Scientist: How does this 75-residue minibinder sit on its target, a sugar transferase from Campylobacter lari?

Target: MKKSFENEIRRLNDICKKYNRIGIYGAGVQAHTLINHLSYDDLLKINYAFEINEDKIGEYMLNSDILISYPKQEILKDLDCLIMAIPSHEEYAYENELLPLIKKFQFQGDIVKTAKGIEYLIF

Starting binder: MTEFERRFERVLRRLEGHPVFVVFAKIDYAVRVNAARGRPVGQTFKELVRELYEFVSDRFDLSDEVVRILEEALR

Folding the sequences together gives this model.
Amino acid sequence: MKKSFENEIRRLNDICKKYNRIGIYGAGVQAHTLINHLSYDDLLKINYAFEINEDKIGEYMLNSDILISYPKQEILKDLDCLIMAIPSHEEYAYENELLPLIKKFQFQGDIVKTAKGIEYLIF
Amino acid sequence: MTEFERRFERVLRRLEGHPVFVVFAKIDYAVRVNAARGRPVGQTFKELVRELYEFVSDRFDLSDEVVRILEEALR
Repeated sequence: MKKSFENEIRRLNDICKKYNRIGIYGAGVQAHTLINHLSYDDLLKINYAFEINEDKIGEYMLNSDILISYPKQEILKDLDCLIMAIPSHEEYAYENELLPLIKKFQFQGDIVKTAKGIEYLIF
Repeated sequence: MTEFERRFERVLRRLEGHPVFVVFAKIDYAVRVNAARGRPVGQTFKELVRELYEFVSDRFDLSDEVVRILEEALR
């Protein structure tokens, strides 16, 4: 059975209501699509989208003022949540890309995975 | 405006009434907003639509008609 898109959006809006300053890890079509379906009030809580390669850094997420940035300590310290928006291999990306950055920069917020349903990680 | 962008207006009309319509319509609108604001996009609109087709294939039961419409558009 395929994922329910409406359920993903509803759960994502619910997550956004719990936090104040959210970053999206990933700036591909999945990230664009998910944020374009959020409520306006929840979209306003998203301050950054993150990429680790340089191809998209400095551009904006479509139809938004959300800057695509490298995940720097100065930015991460002000966020209370990171939402992963990676289309495939989310667990690999978490273990090999995001987790090292979290440890390096001592990120204190919550991490939410989305690929197999909404999952909270507490640090 | 590119030829694919002009053709895609027709594709959207053919997708009306199918559940995936709103997903493709919102990305089309978002690209137009960015263009109106003069913001660079490093990825072509056709590439975005191709990736979006892959995304919706995991989330929707696509009818043979929807598949034919999108495959034809992306050829």

Colleague: Binder helix 2 lies against target Phe5, His37, Leu62 and Asn63. The following loop reaches target Glu59, Tyr60 and Asp65, and helix 3 covers target Phe5, Glu8, Val29, Gln30 and Thr33. Nothing here is measured; all structures and outcomes are predicted. Each variant is compared with the parent sequence, the best design so far, and only improvements are carried forward.

Scientist: Does R39I with D61Y bring about stronger binding?

Colleague: No, predicted binding weakens greatly. The binder's loop residue Arg39 originally touches target Tyr60, hydrogen-bonds to the Ser64 backbone and pairs with Asp65, while binder Asp61 grazes target Lys2. Isoleucine cannot make those polar links, but the variant has no reliable placement and neither edit is isolated.

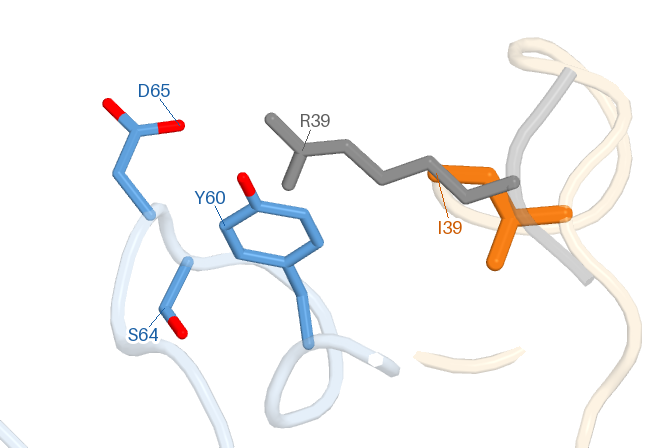
R39I beside target Tyr60, Ser64 and Asp65, with the old side chain gray, the new orange and target residues blue. Here and below, any dashes link polar atoms that lie close in one sampled model; the text goes by what most predictions agree on, which may be fewer bonds.

Scientist: Does V41N impair binding?

Colleague: Yes, modelled binding is impaired. In the binder's loop, valine brushes target Glu59 and Leu62, asparagine only Glu59. Binder Ile27 also leaves target Leu62, so the cost may be indirect.

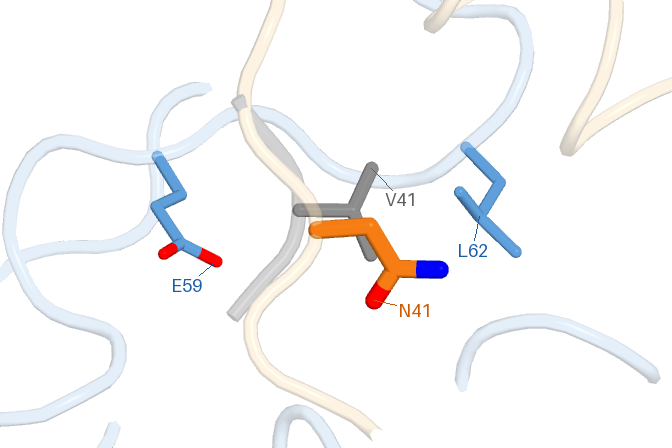
V41N beside target Glu59 and Leu62.

Scientist: Verdict on P40Y?

Colleague: Predicted to be strongly detrimental. Binder Pro40 hardly meets target Glu59, and the tyrosine variant cannot be placed confidently. Proline's rigidity may shape this loop.

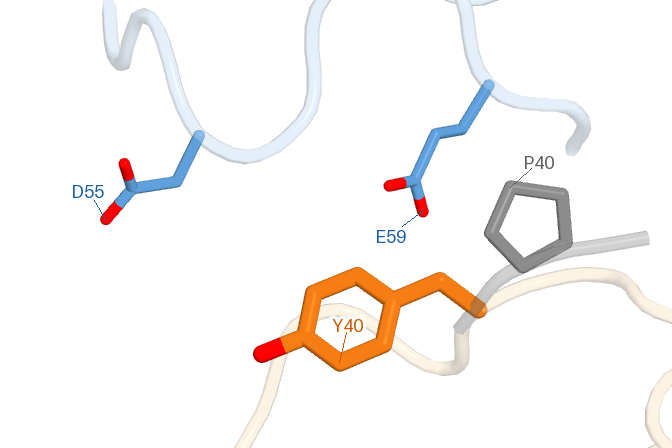
P40Y near target Asp55 and Glu59.

Scientist: What would you anticipate from F55N?

Colleague: A predicted decline. Binder Phe55, in helix 3, rests on target Phe5, Gln30 and Thr33. With asparagine the binder shifts, and this position only skims target Tyr120. A small polar group probably covers the original patch poorly.

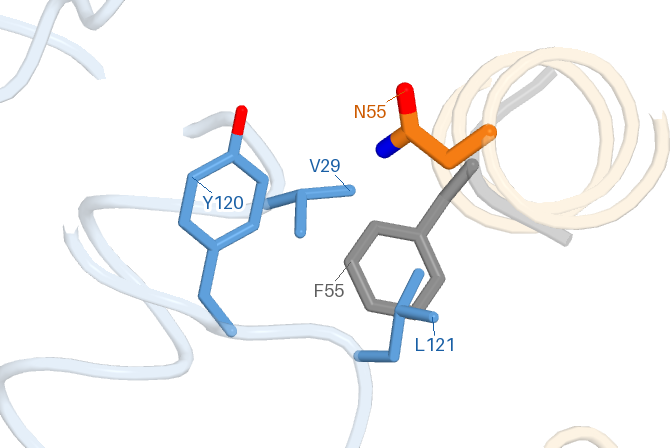
F55N near target Val29, Tyr120 and Leu121, with the old binder overlaid on the new pose.

Scientist: Does R59E with F60L give better affinity?

Colleague: No, poorer computed affinity. At the end of helix 3, binder Arg59 forms a salt bridge with target Glu8, and binder Phe60 meets target Phe5. The variant's placement is uncertain. Glutamate could repel Glu8, though the lost ring may also matter.

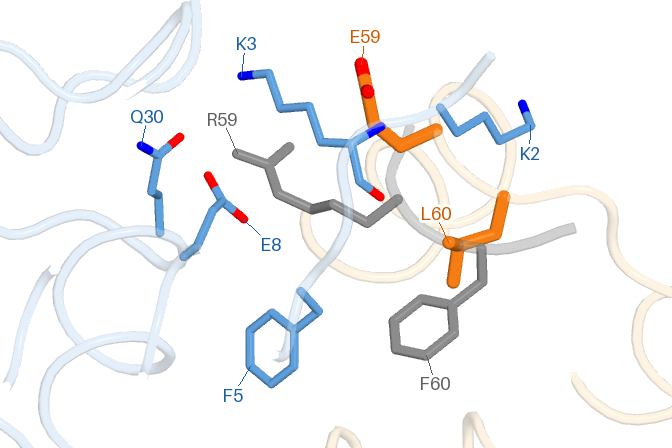
R59E and F60L near target Phe5 and Glu8, with the variant overlaid on the earlier pose.

Scientist: Does K26Y strengthen binding?

Colleague: No, predicted binding weakens. In binder helix 2, lysine lies against target His37. Tyrosine instead hydrogen-bonds to target Asn36, and the binder moves, losing packing on target Phe5 and Thr33, which may outweigh the new bond.

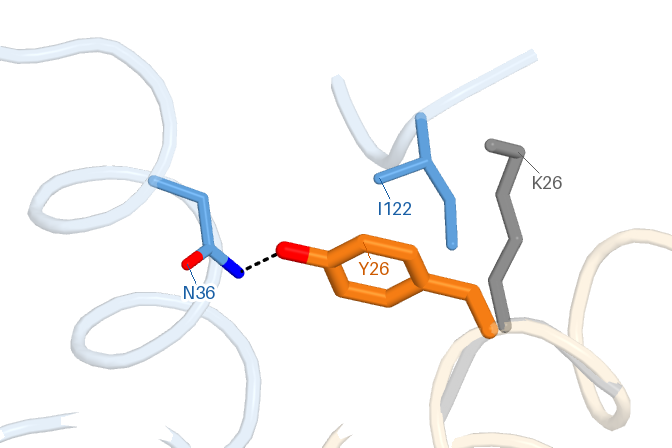
K26Y near target Asn36 and Ile122, with the old binder overlaid on the new pose.

Scientist: Does V31I impair binding?

Colleague: Yes, severely, in the prediction. Binder Val31, in helix 2, sits against target Leu62, and with isoleucine no dependable pose emerges. The fit may be too tight for an extra carbon.

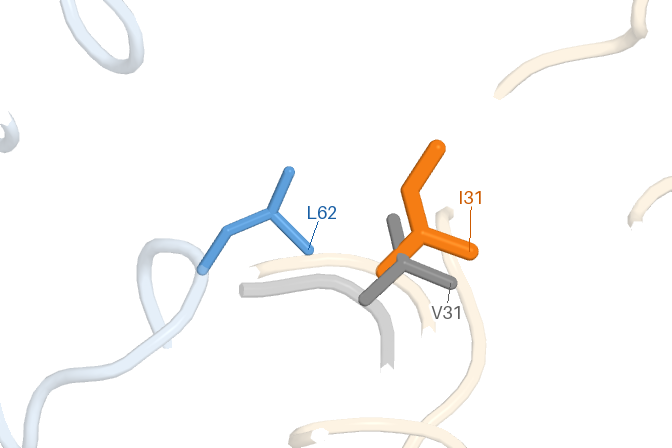
V31I beside target Leu62.

Scientist: Verdict on N34I with E51L?

Colleague: Very detrimental to modelled binding. Binder Asn34, in helix 2, touches target Leu62 and hydrogen-bonds to the Asn63 backbone; binder Glu51, in helix 3, meets target Val29. Isoleucine cannot supply that bond, a plausible cost, but the pose is unresolved and either edit could be responsible.

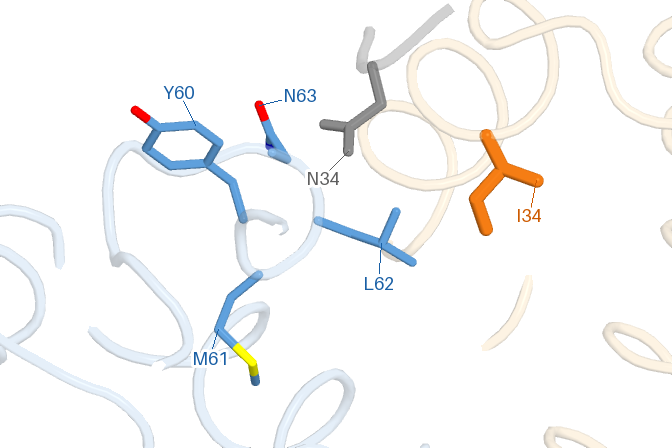
N34I near target Leu62 and Asn63, with the variant overlaid on the earlier pose.

Scientist: What would you expect from R59Y with L70F?

Colleague: A predicted improvement, so both enter the parent sequence. Binder Tyr59 trades the salt bridge for packing across target Lys3, Ser4, Phe5 and Glu8, and binder Asp58 gains a backbone hydrogen bond with target Lys3. Position 70, in binder helix 4, has no lasting target contact either way. The broad tyrosine ring seems the likelier contributor, though it is not tested alone.

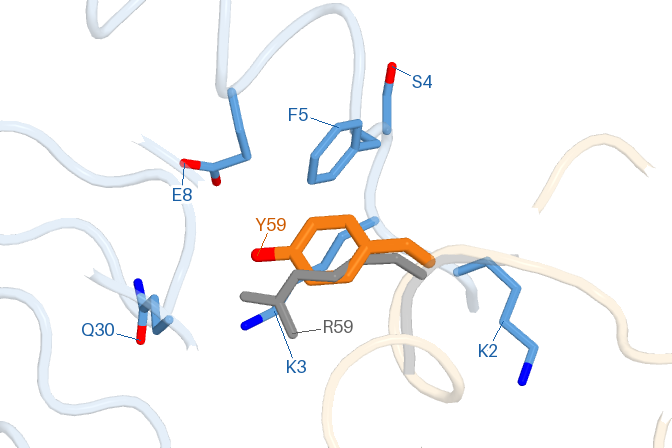
R59Y beside target Lys3, Ser4, Phe5 and Glu8.

Scientist: Do A30G, G42R and Y59R together give better affinity?

Colleague: No, far poorer computed affinity. In the binder's loop, Arg42 adds a salt bridge to target Glu59 and hydrogen bonds to the Asp55 and Ile57 backbones. But binder Gly30 largely loses alanine's contact with target Leu62 and Asn63 and may loosen helix 2, while Arg59 exchanges tyrosine's packing for the old salt bridge. Those losses may outweigh the additions.

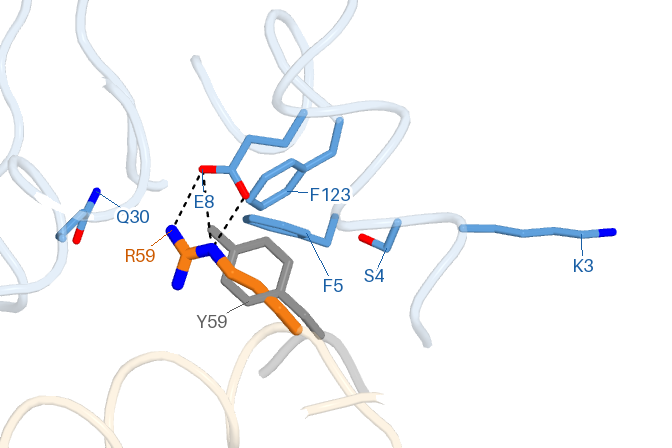
Y59R beside target Lys3, Ser4, Phe5 and Glu8.

Scientist: Do V33L, F55M and F60Y bring about stronger binding?

Colleague: No, predicted binding weakens sharply. Binder Leu33, in helix 2, still meets target Asn63, and binder Tyr60 still grazes target Lys2 and Phe5. Binder Met55 keeps target Gln30 and Thr33 but loses Val29. These modest differences do not explain so large a drop.

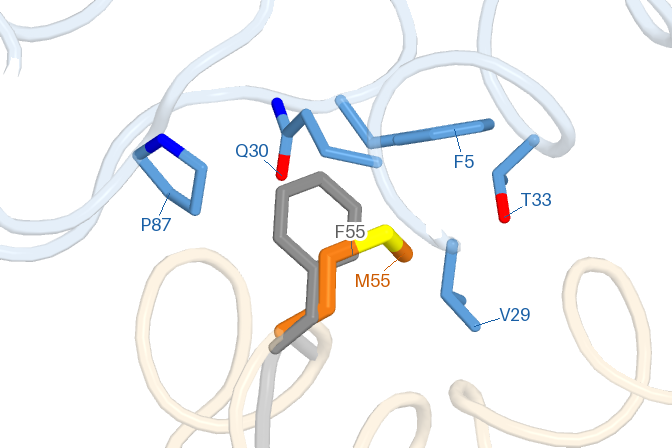
F55M near target Val29, Gln30 and Thr33.

Scientist: Does Q43F impair binding?

Colleague: No, it improves modelled binding and is kept. In the binder's loop, glutamine only skims target Lys56, whereas phenylalanine settles against target Gly28, Val29 and His32. The ring probably buries surface that glutamine leaves uncovered.

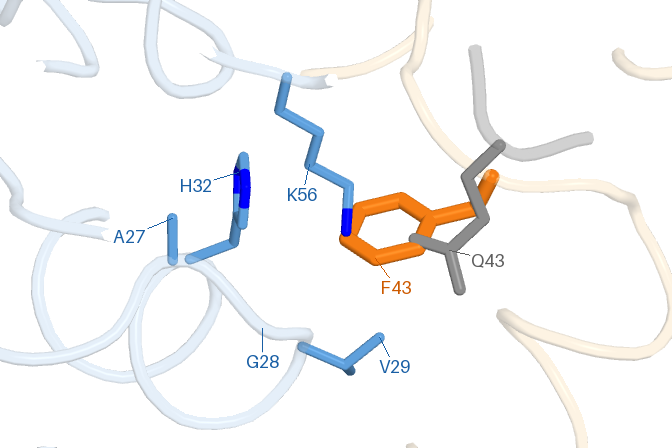
Q43F near target Gly28, Val29, His32 and Lys56.

Scientist: Verdict on Y29F?

Colleague: Strongly detrimental in the prediction. Either ring, on binder helix 2, scarcely reaches target Asn63, so the contacts do not explain why removing the hydroxyl costs so much.

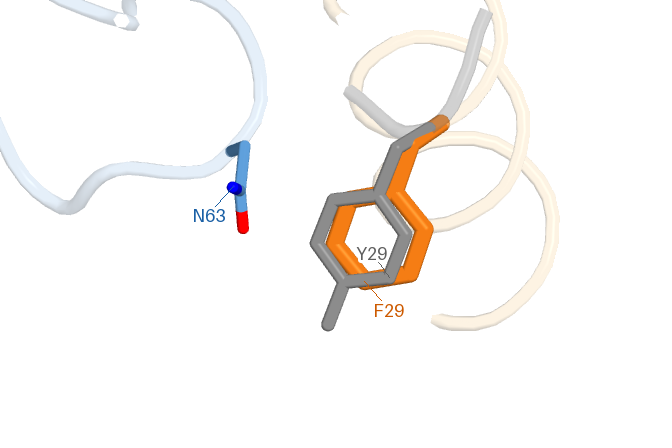
Y29F near target Asn63.

Scientist: What would you anticipate from K26R?

Colleague: Essentially no change in predicted binding, so lysine stays. Arginine retains the packing against target Asn36 and His37 and adds a hydrogen bond to the Asn36 backbone, apparently worth little here.

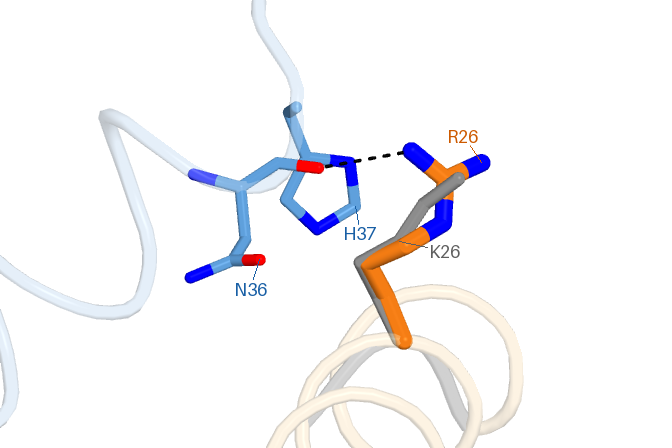
K26R beside target Asn36 and His37.

Scientist: Do K26D, N34T and R39A give better affinity?

Colleague: No, much poorer expected affinity. Binder Asp26 replaces lysine's packing with a hydrogen bond to target His37, and binder Thr34 preserves asparagine's contacts. Binder Ala39 loses the hold on target Tyr60, Ser64 and Asp65, a plausible cause, though not an isolated one.

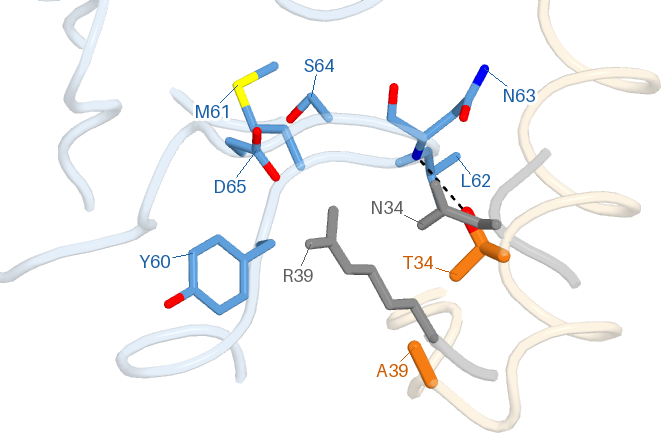
N34T and R39A near target Tyr60 through Asp65.

Scientist: Does F55M alone strengthen binding?

Colleague: Yes, stronger binding is predicted, and it joins the parent sequence. Here binder Phe55 touches target Phe5, Gln30, Thr33 and Leu34; methionine keeps only Gln30 and Thr33. Contacts alone do not explain the gain, though a flexible nonpolar chain may fit more comfortably. The earlier decline with F55M may reflect its companion edits or the different parent sequence.

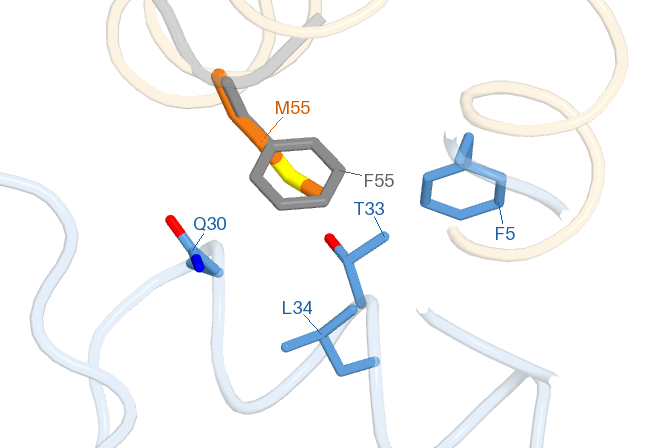
F55M near target Phe5, Gln30, Thr33 and Leu34.

Scientist: Do K26R, N34Q and E51D impair binding?

Colleague: No, they improve computed binding, and all are kept. Binder Gln34 retains target Leu62 and Asn63 and, being longer, also hydrogen-bonds to the Tyr60 backbone. Binder Arg26 again bonds to the target Asn36 backbone, and binder Asp51 stays against target Val29. Since K26R alone is about neutral, glutamine is a plausible contributor, but the credit cannot be assigned.

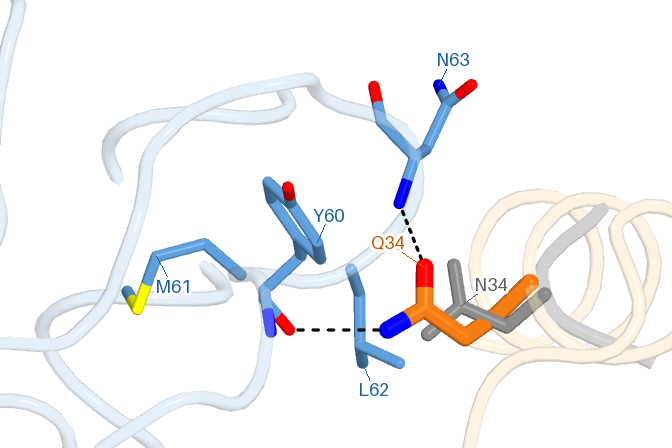
N34Q beside target Tyr60, Met61, Leu62 and Asn63.

Scientist: Which design is best overall?

Colleague: That last variant, predicted to be far better than the start. It carries K26R, N34Q, Q43F, E51D, F55M, R59Y and L70F.

Final binder: MTEFERRFERVLRRLEGHPVFVVFARIDYAVRVQAARGRPVGFTFKELVRDLYEMVSDYFDLSDEVVRIFEEALR

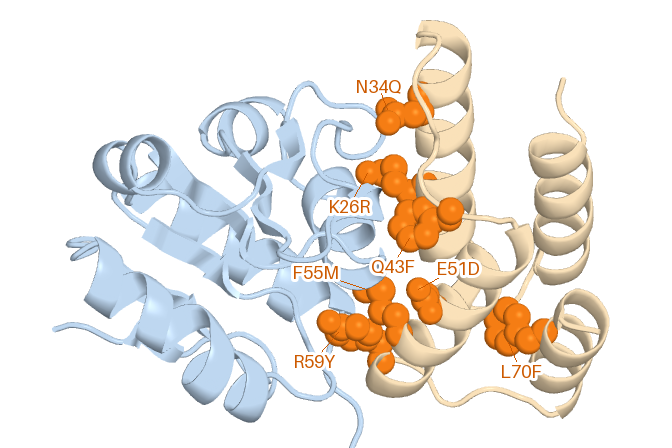
The final complex, with the target pale blue, the binder pale orange and side chains that differ from the start as orange spheres.

Scientist: What does this target want from a binder?

Colleague: The predictions favor an aromatic ring at binder position 43 against target Val29 and His32, and methionine at binder 55 over target Gln30 and Thr33. On evidence from combined edits, they also favor binder Tyr59 along target Lys3, Ser4, Phe5 and Glu8, binder Gln34 bonding to the target Tyr60 and Asn63 backbones, and binder Arg39 pairing with target Asp65. Lysine or arginine suits binder 26, beside target Asn36 and His37, while the small binder residues Ala30 and Val31 suit target Leu62.

In the binder, the predictions argue against tyrosine at 26 or 40, asparagine at 41 or 55, and even the conservative-looking V31I and Y29F.